A binder for this site on a bacterial HMA domain-containing protein faced a problem of mixed chemistry. The surface, mostly helical with some strand and loop, placed nonpolar side chains among hydroxyl groups and charges of both signs. Covering nonpolar groups is usually favorable, whereas taking water away from polar ones is costly unless they receive new partners.

Target sequence: MREGKTMTKGQFKIIGMHCTSCAMNIEGELEDLRGIIKATVNFPKQITQVEYDETLVTAQQIISTIEKLGYQVSQS

Starting binder, a helical minibinder of 82 residues: GKKLAKHTKVIVDVVKEVLPPKKAKKAATQIKNAVAKNKKAGDAEKLAKDVKKIFKDGGVPPKYAHAADDLKKVMEEEIKSS

The two are predicted to dock like this:
Amino acid sequence: MREGKTMTKGQFKIIGMHCTSCAMNIEGELEDLRGIIKATVNFPKQITQVEYDETLVTAQQIISTIEKLGYQVSQS
Amino acid sequence: GKKLAKHTKVIVDVVKEVLPPKKAKKAATQIKNAVAKNKKAGDAEKLAKDVKKIFKDGGVPPKYAHAADDLKKVMEEEIKSS
Repeated sequence: MREGKTMTKGQFKIIGMHCTSCAMNIEGELEDLRGIIKATVNFPKQITQVEYDETLVTAQQIISTIEKLGYQVSQS
Repeated sequence: GKKLAKHTKVIVDVVKEVLPPKKAKKAATQIKNAVAKNKKAGDAEKLAKDVKKIFKDGGVPPKYAHAADDLKKVMEEEIKSS
């Protein structure tokens, strides 16, 4: 039995992120999710890289958070 | 504070992505120095001008110019709230 040490790395392409303020807002919202260990948004590449505990938060919840801010997420 | 540092990192990421490695390293250092200098002086307008000049001298595409204005707004908010 693992001790709940389940760190997963995800990379999500963000569509509609047109300004550096947009990137900061997305990063801040992701950092506020329970289970997020680290969230980094790379504006020029239009991606977010997320390290998270998949027992506390799912990739779907991460995607939904970004979409609620008004952006779209692509799996590629 | 934290917002200014995060925006500075976002802008550094731009130069690292769009410029050759040697130019990107130089521009990143110049951006960090400009943020520190203009934060101490409380001069957000000068910060935007400095960053735009760094972008122009390094060859950063003009479509990224808004990043300097965004950074200015963040510094203005930090100055205003102090």

The structures and binding effects described here came from prediction rather than measurement, so they are at best plausible estimates. Every mutation was in the binder, and each mutant was built from and compared with the current lead, the best design up to that point. The first lead was the starting design, which the prediction could not place on the target with confidence.

## Mutant 1: Lys3Met/Lys6Met

The predicted effect of Lys3Met/Lys6Met was negative. Two positive charges on the binder's first helix gave way to flexible nonpolar side chains. With no reliable binding mode before or after, contacts could not explain the result, and neither mutation could be singled out. The starting design remained the current lead.

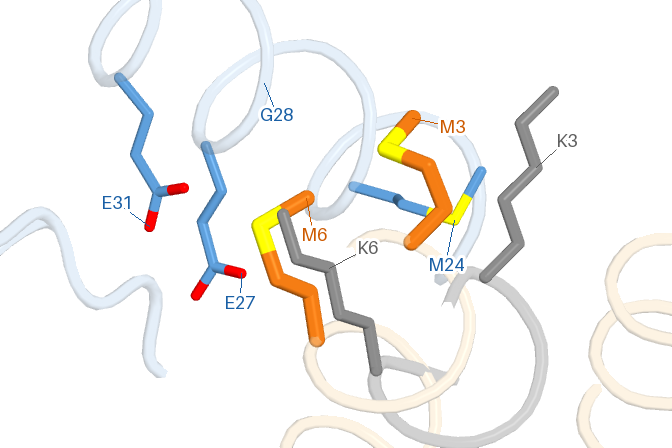
Lys3Met/Lys6Met near the target's Met24, Glu27, Gly28 and Glu31, with old side chains in gray, new ones in orange and target residues in blue. Here and below, any dashes link polar atoms that lie close in one sampled model; the text goes by what most predictions agree on, which may be fewer bonds.

## Mutant 2: Lys6Arg

Lys6Arg had a positive predicted effect. The binder, previously without a dependable position, now settled on the target. Its new arginine lay against the target's Met24, Glu27 and Gly28 and formed a salt bridge with Glu31. Arginine keeps lysine's charge but spreads it over a flat guanidinium group with several hydrogen-bond donors, which probably suited this acidic stretch of helix. The mutant became the current lead.

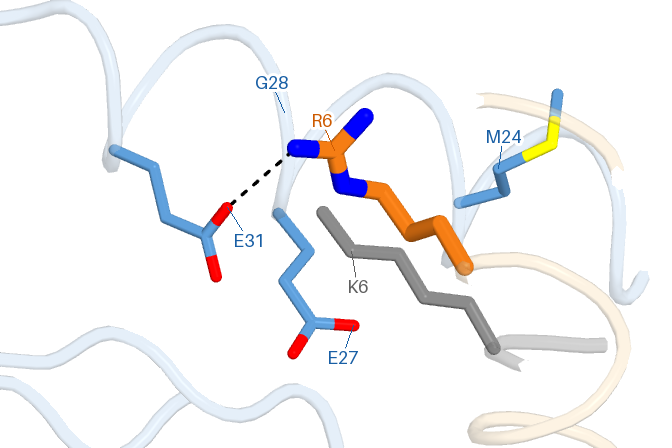
Lys6Arg beside the target's Met24, Glu27, Gly28 and Glu31.

## Mutant 3: Val10Ile

For Val10Ile, the predicted effect was positive. One turn further along the first helix, valine had touched the target's Thr20, Ala23 and Met24, while isoleucine touched Thr20 and Ala23. Elsewhere, the binder's Arg6 gained a salt bridge with the target's Glu27, and the binder's His7 reached the target's Ser21. The extra carbon may have improved the nonpolar fit and seated the helix a little differently, so that its neighbors benefited. Ile10 was carried forward.

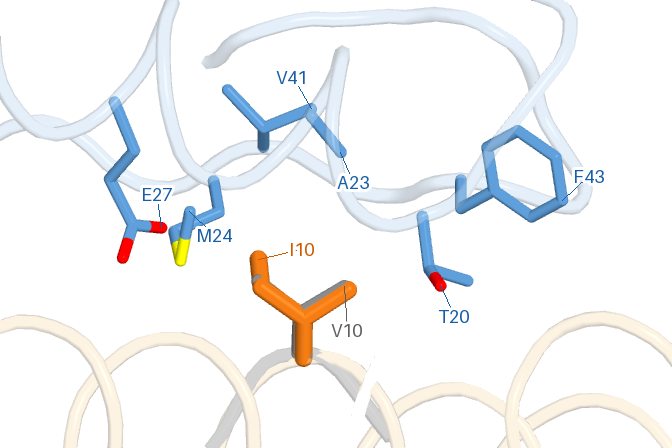
Val10Ile among the target's Thr20, Ala23, Met24, Glu27, Val41 and Phe43.

## Mutant 4: Lys39Leu

Lys39Leu was predicted to be neutral. Position 39 sat in the binder's second helix, where neither lysine nor leucine made lasting contact with the target. The binder's Ile10 picked up a contact with the target's Met24, without an apparent benefit. The new hydrophobic side chain had nothing on the target to cover, and it was not kept.

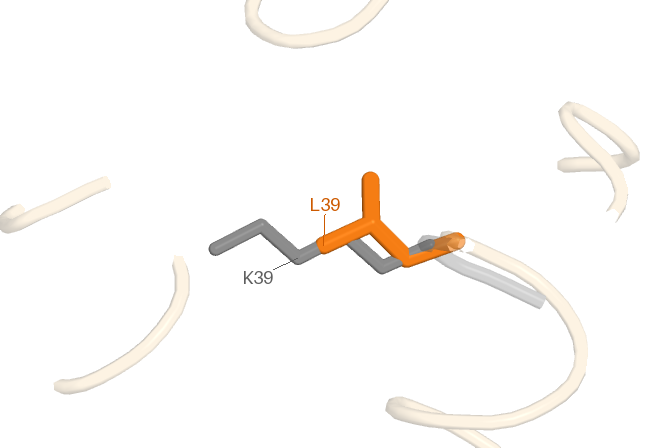
Lys39Leu, with no target residue near enough to be drawn.

## Mutant 5: Lys9Leu

With Lys9Leu, the predicted effect was negative. Lys9, on the first helix, had formed a salt bridge with the target's Glu27, whereas leucine found no steady partner. The binder's Arg6, Val18 and Val74 also lost their respective contacts with the target's Gly28, Pro44 and Met24.

There were some gains: the binder's Lys3 and Ile10 met the target's Met24, and the binder's His66 hydrogen-bonded to the backbone of the target's His18. These apparently did not make up for the losses, suggesting that position 9 was useful for its charge. The current lead was unchanged.

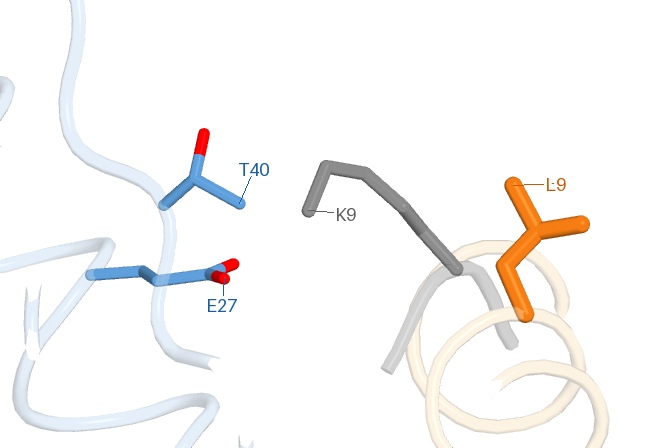
Lys9Leu near the target's Glu27 and Thr40.

## Mutant 6: Arg6Lys/Tyr64Leu

Arg6Lys/Tyr64Leu had a strongly negative predicted effect. In the current lead, Arg6 had rested on the target's Met24, Glu27 and Gly28 and paired with Glu27 and Glu31. Tyr64, on the binder's fourth helix, had covered the target's Phe43 and Pro44. The mutant could no longer be docked with confidence. Losing a guanidinium group at one end of the interface and an aromatic ring at the other may have weakened separate anchors, but this mutant could not divide the damage between them. It was discarded.

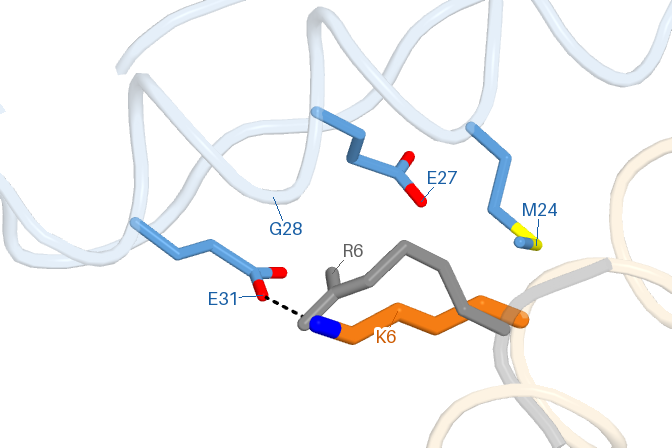
Arg6Lys beside the target's Met24, Glu27, Gly28 and Glu31.

## Mutant 7: Lys9Arg

The effect predicted for Lys9Arg was positive. Arginine preserved the salt bridge with the target's Glu27. Meanwhile the binder's Ile10 gained contact with the target's Met24, and the binder's Arg6 lost contact with the target's Gly28. These small shifts did not clearly explain the gain, although a longer side chain with more donors may have met the carboxylate more comfortably. Together with Lys9Leu, the result pointed to a preference for positive charge here, best supplied by arginine. This mutant took over as the current lead.

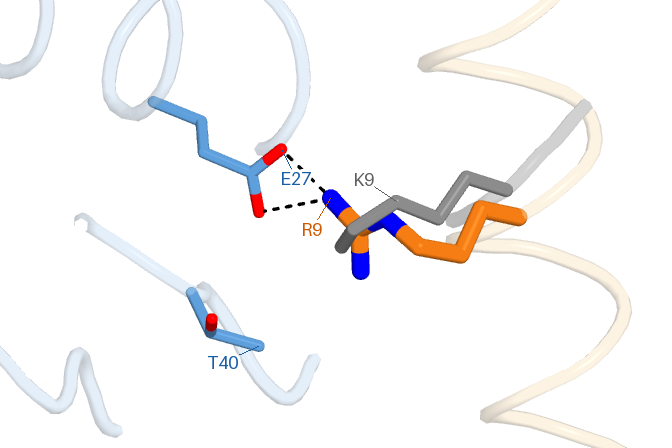
Lys9Arg near the target's Glu27 and Thr40.

## Mutant 8: Tyr64Arg

Tyr64Arg produced a large negative predicted effect. Tyrosine had lain against the target's Phe43 and Pro44, but arginine held no steady contact. The loss spread to the first helix: the binder's Val14 left the target's Pro44, and the binder's Glu17 lost its hydrogen bond to the target's Asn42 and its packing against Lys45. The binder's Arg6 did regain the target's Gly28.

Aromatic rings pack well against both phenylalanine and proline, so Tyr64 probably held this end of the interface together. That reading also fitted the earlier mutant with leucine at this position. Tyr64 stayed.

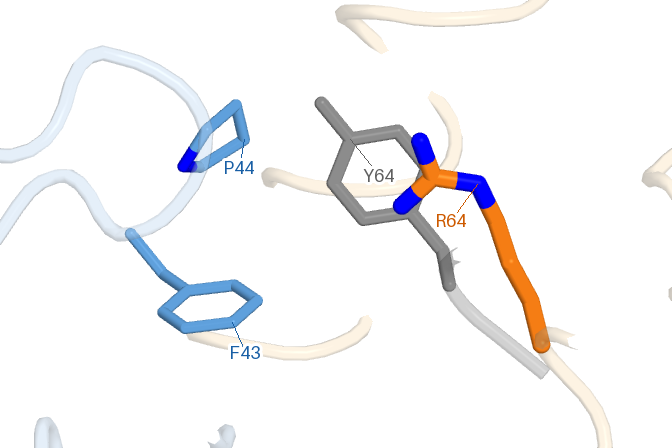
Tyr64Arg next to the target's Phe43 and Pro44.

## Mutant 9: His7Tyr

For His7Tyr, the prediction was of a negative effect. Histidine, on the first helix, had hydrogen-bonded to the target's Thr20 and packed against Thr20, Ser21 and Met24. Tyrosine kept all of this and added a hydrogen bond to the backbone of Ser21, so the contacts did not account for the outcome. The larger rigid ring may have been awkward to accommodate. An extra hydrogen bond was no guarantee of a better design, and the mutation was dropped.

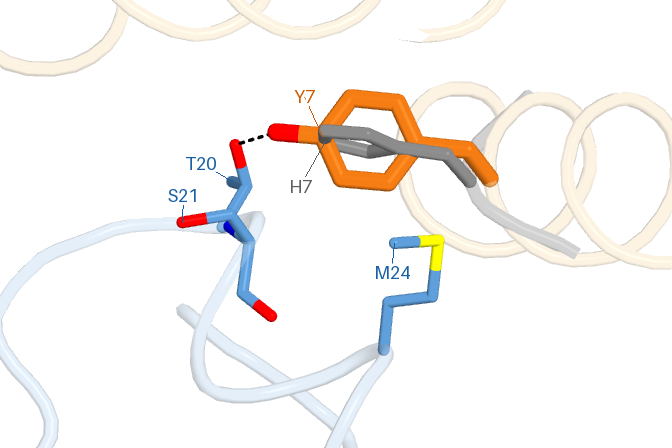
His7Tyr against the target's Thr20, Ser21 and Met24.

## Mutant 10: His66Val

His66Val was predicted to have a negative effect. From the binder's fourth helix, histidine had reached the target's Cys19 and Phe43. Valine lost those contacts and only grazed the target's His18. Although more hydrophobic, the short branched side chain probably lacked the reach and flat face needed to cover this patch. The current lead kept His66.

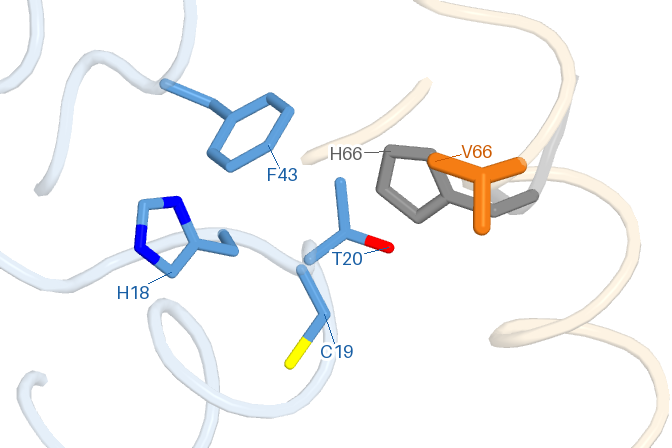
His66Val near the target's His18, Cys19, Thr20 and Phe43.

## Mutant 11: Lys3Ala/Glu17Asp

The predicted effect was negative for Lys3Ala/Glu17Asp. At position 3, lysine and alanine alike only brushed the target's Met24. At the far end of the first helix, Glu17 had hydrogen-bonded to the target's Asn42, packed against Pro44 and Lys45, and formed a salt bridge with Lys45. Aspartate retained the salt bridge and the Pro44 contact but lost the rest. Separately, the binder's Asp70 gained a hydrogen bond to the backbone of the target's Ser21.

The shorter reach of aspartate was a plausible cause, although neither mutation was tested alone. Neither was carried forward.

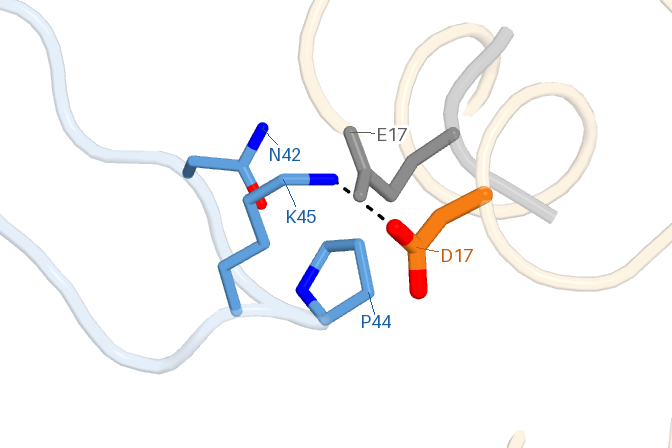
Glu17Asp beside the target's Asn42, Pro44 and Lys45.

## Mutant 12: Arg6Lys

On its own, Arg6Lys had a negative predicted effect. Like arginine, lysine touched the target's Met24 and Glu27 and formed salt bridges with Glu27 and Glu31. The difference presumably lay in the quality of these interactions, since a broad guanidinium group can engage neighboring carboxylates more readily than a compact ammonium group.

The penalty was smaller than that of Arg6Lys/Tyr64Leu. This suggested that losing the tyrosine had contributed there, though the two mutants came from different leads. Arg6 was retained.

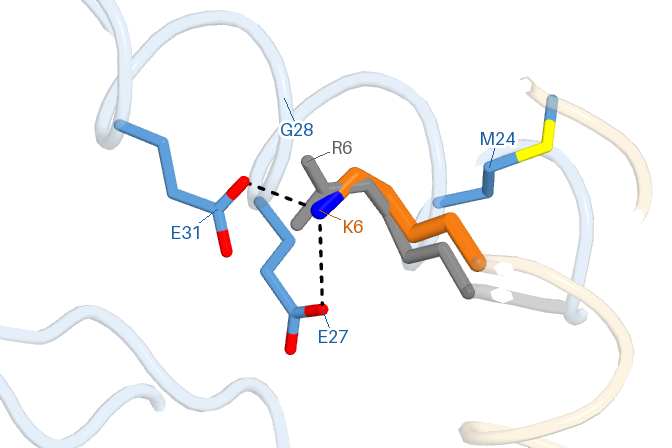
Arg6Lys alongside the target's Met24, Glu27, Gly28 and Glu31.

## Mutant 13: Ala67Ile

The predicted effect of Ala67Ile was strongly negative. Alanine, on the fourth helix, had sat against the target's Thr20, and isoleucine touched Phe43 as well. Further along that helix, however, the binder's Asp70 came away from the target's Ser21, and the binder's Val74 from the target's Met24. The bulky side chain probably acted as a wedge, gaining a local contact while lifting the rest of the helix. The current lead kept its alanine.

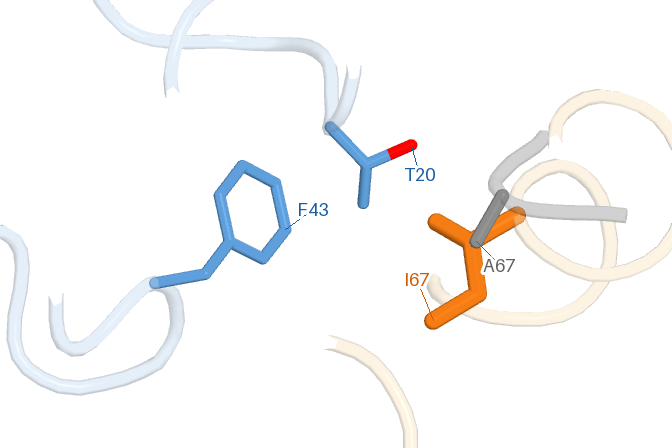
Ala67Ile against the target's Thr20 and Phe43.

## Mutant 14: Lys3Arg/His7Met

Lys3Arg/His7Met had a large positive predicted effect. Where Lys3 had only skimmed the target's Met24, arginine packed against it. Met7 gave up histidine's hydrogen bond to the target's Thr20 but still covered Thr20, Ser21 and Met24. On the fourth helix, the binder's Asp70 gained hydrogen bonds to the side chain and backbone of the target's Ser21.

Flexible methionine may have fitted where rings were less comfortable, consistent with His7Tyr, and arginine may have covered the target's Met24 more fully. The mutations were not separated, so the credit belonged to the pair. Both entered the current lead.

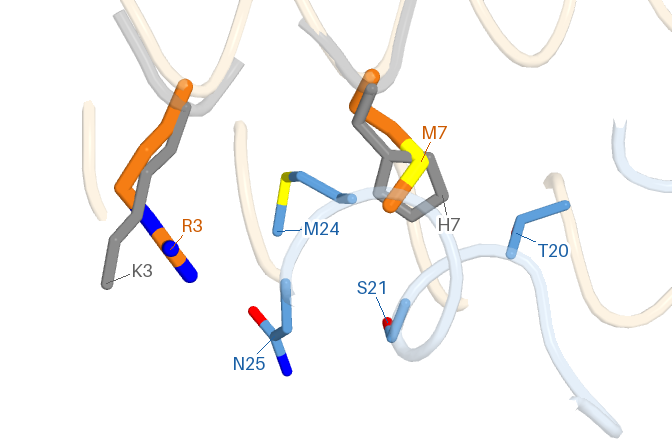
Lys3Arg/His7Met near the target's Thr20, Ser21, Met24 and Asn25.

## Mutant 15: Val14Ile/Ala68Gly

The predicted effect of Val14Ile/Ala68Gly was neutral. Isoleucine on the first helix touched the target's Phe43 and Pro44, as valine had. Position 68, on the fourth helix, had no persistent target contact with either residue. The binder's Glu17 lost its hydrogen bond to the target's Asn42, and the binder's Ala67 lost contact with the target's Thr20, without an evident net cost. The current lead stood.

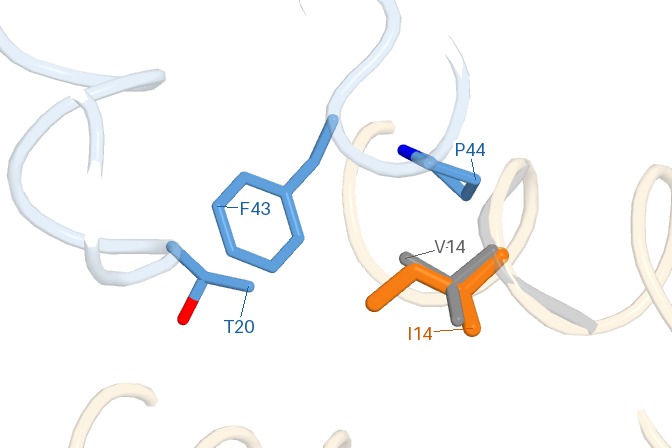
Val14Ile near the target's Thr20, Phe43 and Pro44.

## Mutant 16: Lys46Gly

Lys46Gly made no appreciable predicted difference. Neither residue at this position in the binder's third helix engaged the target, which probably explained the indifference. Glycine generally destabilizes helices, so an unchanged binding prediction said little about its effect on folding. The mutation was not adopted.

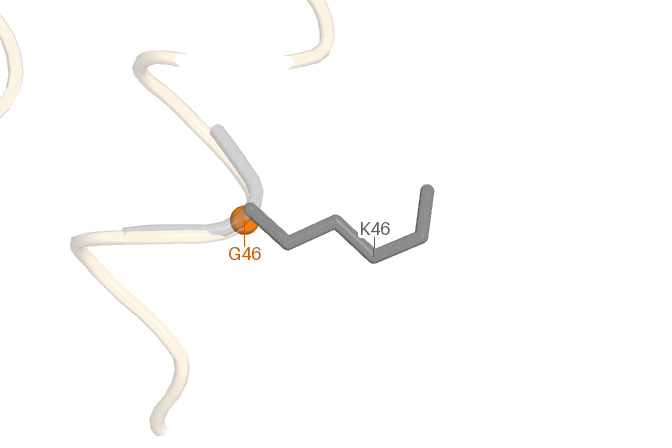
Lys46Gly, with no target residue close enough to appear.

## Mutant 17: Val14Ile

Alone, Val14Ile was neutral in its predicted effect. The contacts with the target's Phe43 and Pro44 persisted, while the binder's Met7 lost its contact with the target's Ser21. The same substitution had helped at position 10, but here valine apparently covered the available nonpolar surface well enough. Val14 remained in the current lead.

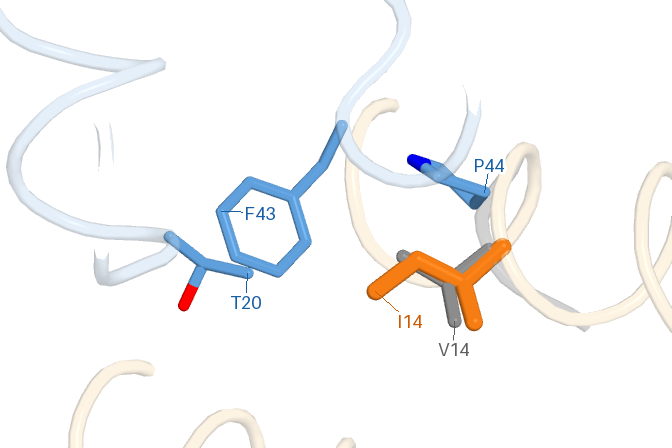
Val14Ile beside the target's Thr20, Phe43 and Pro44.

## Mutant 18: Thr29Asn

For Thr29Asn, the predicted effect was negligible. One small polar residue replaced another in the binder's second helix, and neither made stable contact with the target. As at positions 39 and 46, a change away from the interface offered no advantage, and it was left out.

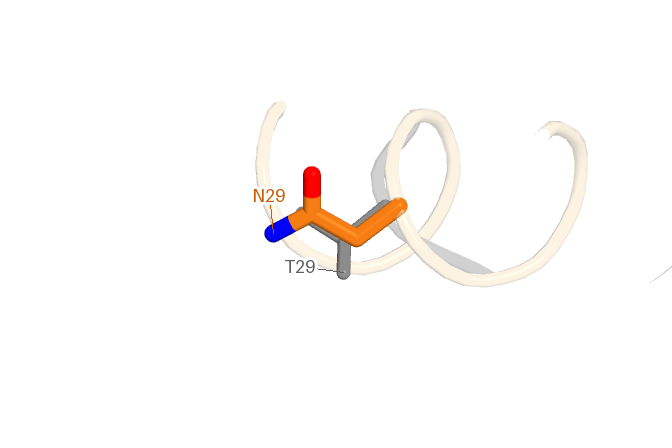
Thr29Asn, with no target residue within drawing range.

## Mutant 19: Val14Ile/Ala24Gly

Val14Ile/Ala24Gly gave a neutral predicted effect. Isoleucine again matched valine's contacts with the target's Phe43 and Pro44. The binder's position 24, in its second helix, made no steady contact as alanine or glycine. Since Val14Ile alone had been neutral, the glycine seemed to matter little. Neither mutation was kept.

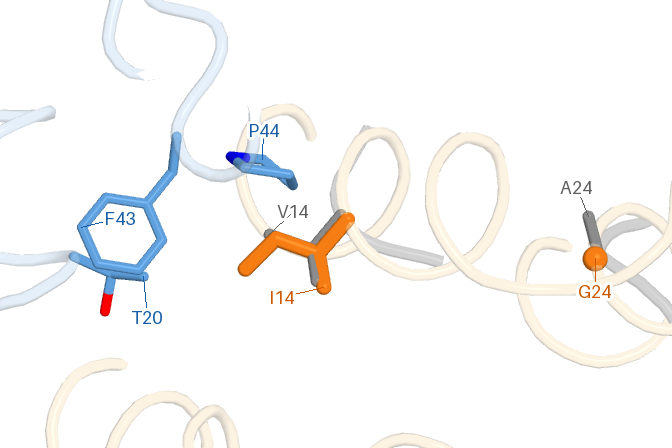
Val14Ile shown with the target's Thr20, Phe43 and Pro44.

## The resulting design and the target's preferences

The best design overall was mutant 14, which carried Lys3Arg/Lys6Arg/His7Met/Lys9Arg/Val10Ile, all on the first helix. It was predicted to be far better than the start, and its interface was modelled with confidence.

Final sequence: GKRLARMTRIIVDVVKEVLPPKKAKKAATQIKNAVAKNKKAGDAEKLAKDVKKIFKDGGVPPKYAHAADDLKKVMEEEIKSS

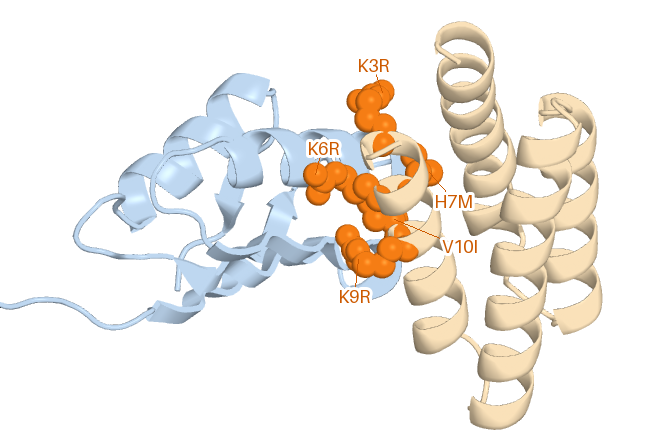
The whole final complex, with the target in pale blue, the binder in pale orange and the side chains that differ from the start as orange spheres.

The predictions favored an interface carried by the binder's first and fourth helices, with nonpolar packing in the middle and complementary charges at the ends. Opposite the target's Glu27 and Glu31, they preferred arginine to lysine at binder positions 6 and 9. Around the target's Thr20, Ala23 and Met24, they favored isoleucine at position 10 and, as a pair, arginine at 3 and methionine at 7. The binder's Val74 also covered the target's Met24, and the binder's Asp70 hydrogen-bonded to the target's Thr20 and Ser21, though neither was mutated.

Near the target's Phe43 and Pro44, the predictions favored an aromatic ring at binder position 64 and accepted valine or isoleucine at 14, with the binder's Val18 adding contact to the proline. Histidine at 66 suited the target's Cys19 and Phe43, and small alanine at 67 suited its Thr20. Glutamate at 17 appeared to have the charge and length to reach the target's Lys45 and Asn42.

The predictions argued against removing the charge at binder position 9, replacing the rings at 64 or 66, and adding bulk as tyrosine at 7 or isoleucine at 67. Mutations away from the interface brought no predicted gain. What they favored throughout was a side chain that matched its patch of the target in charge and size while letting both helices stay seated.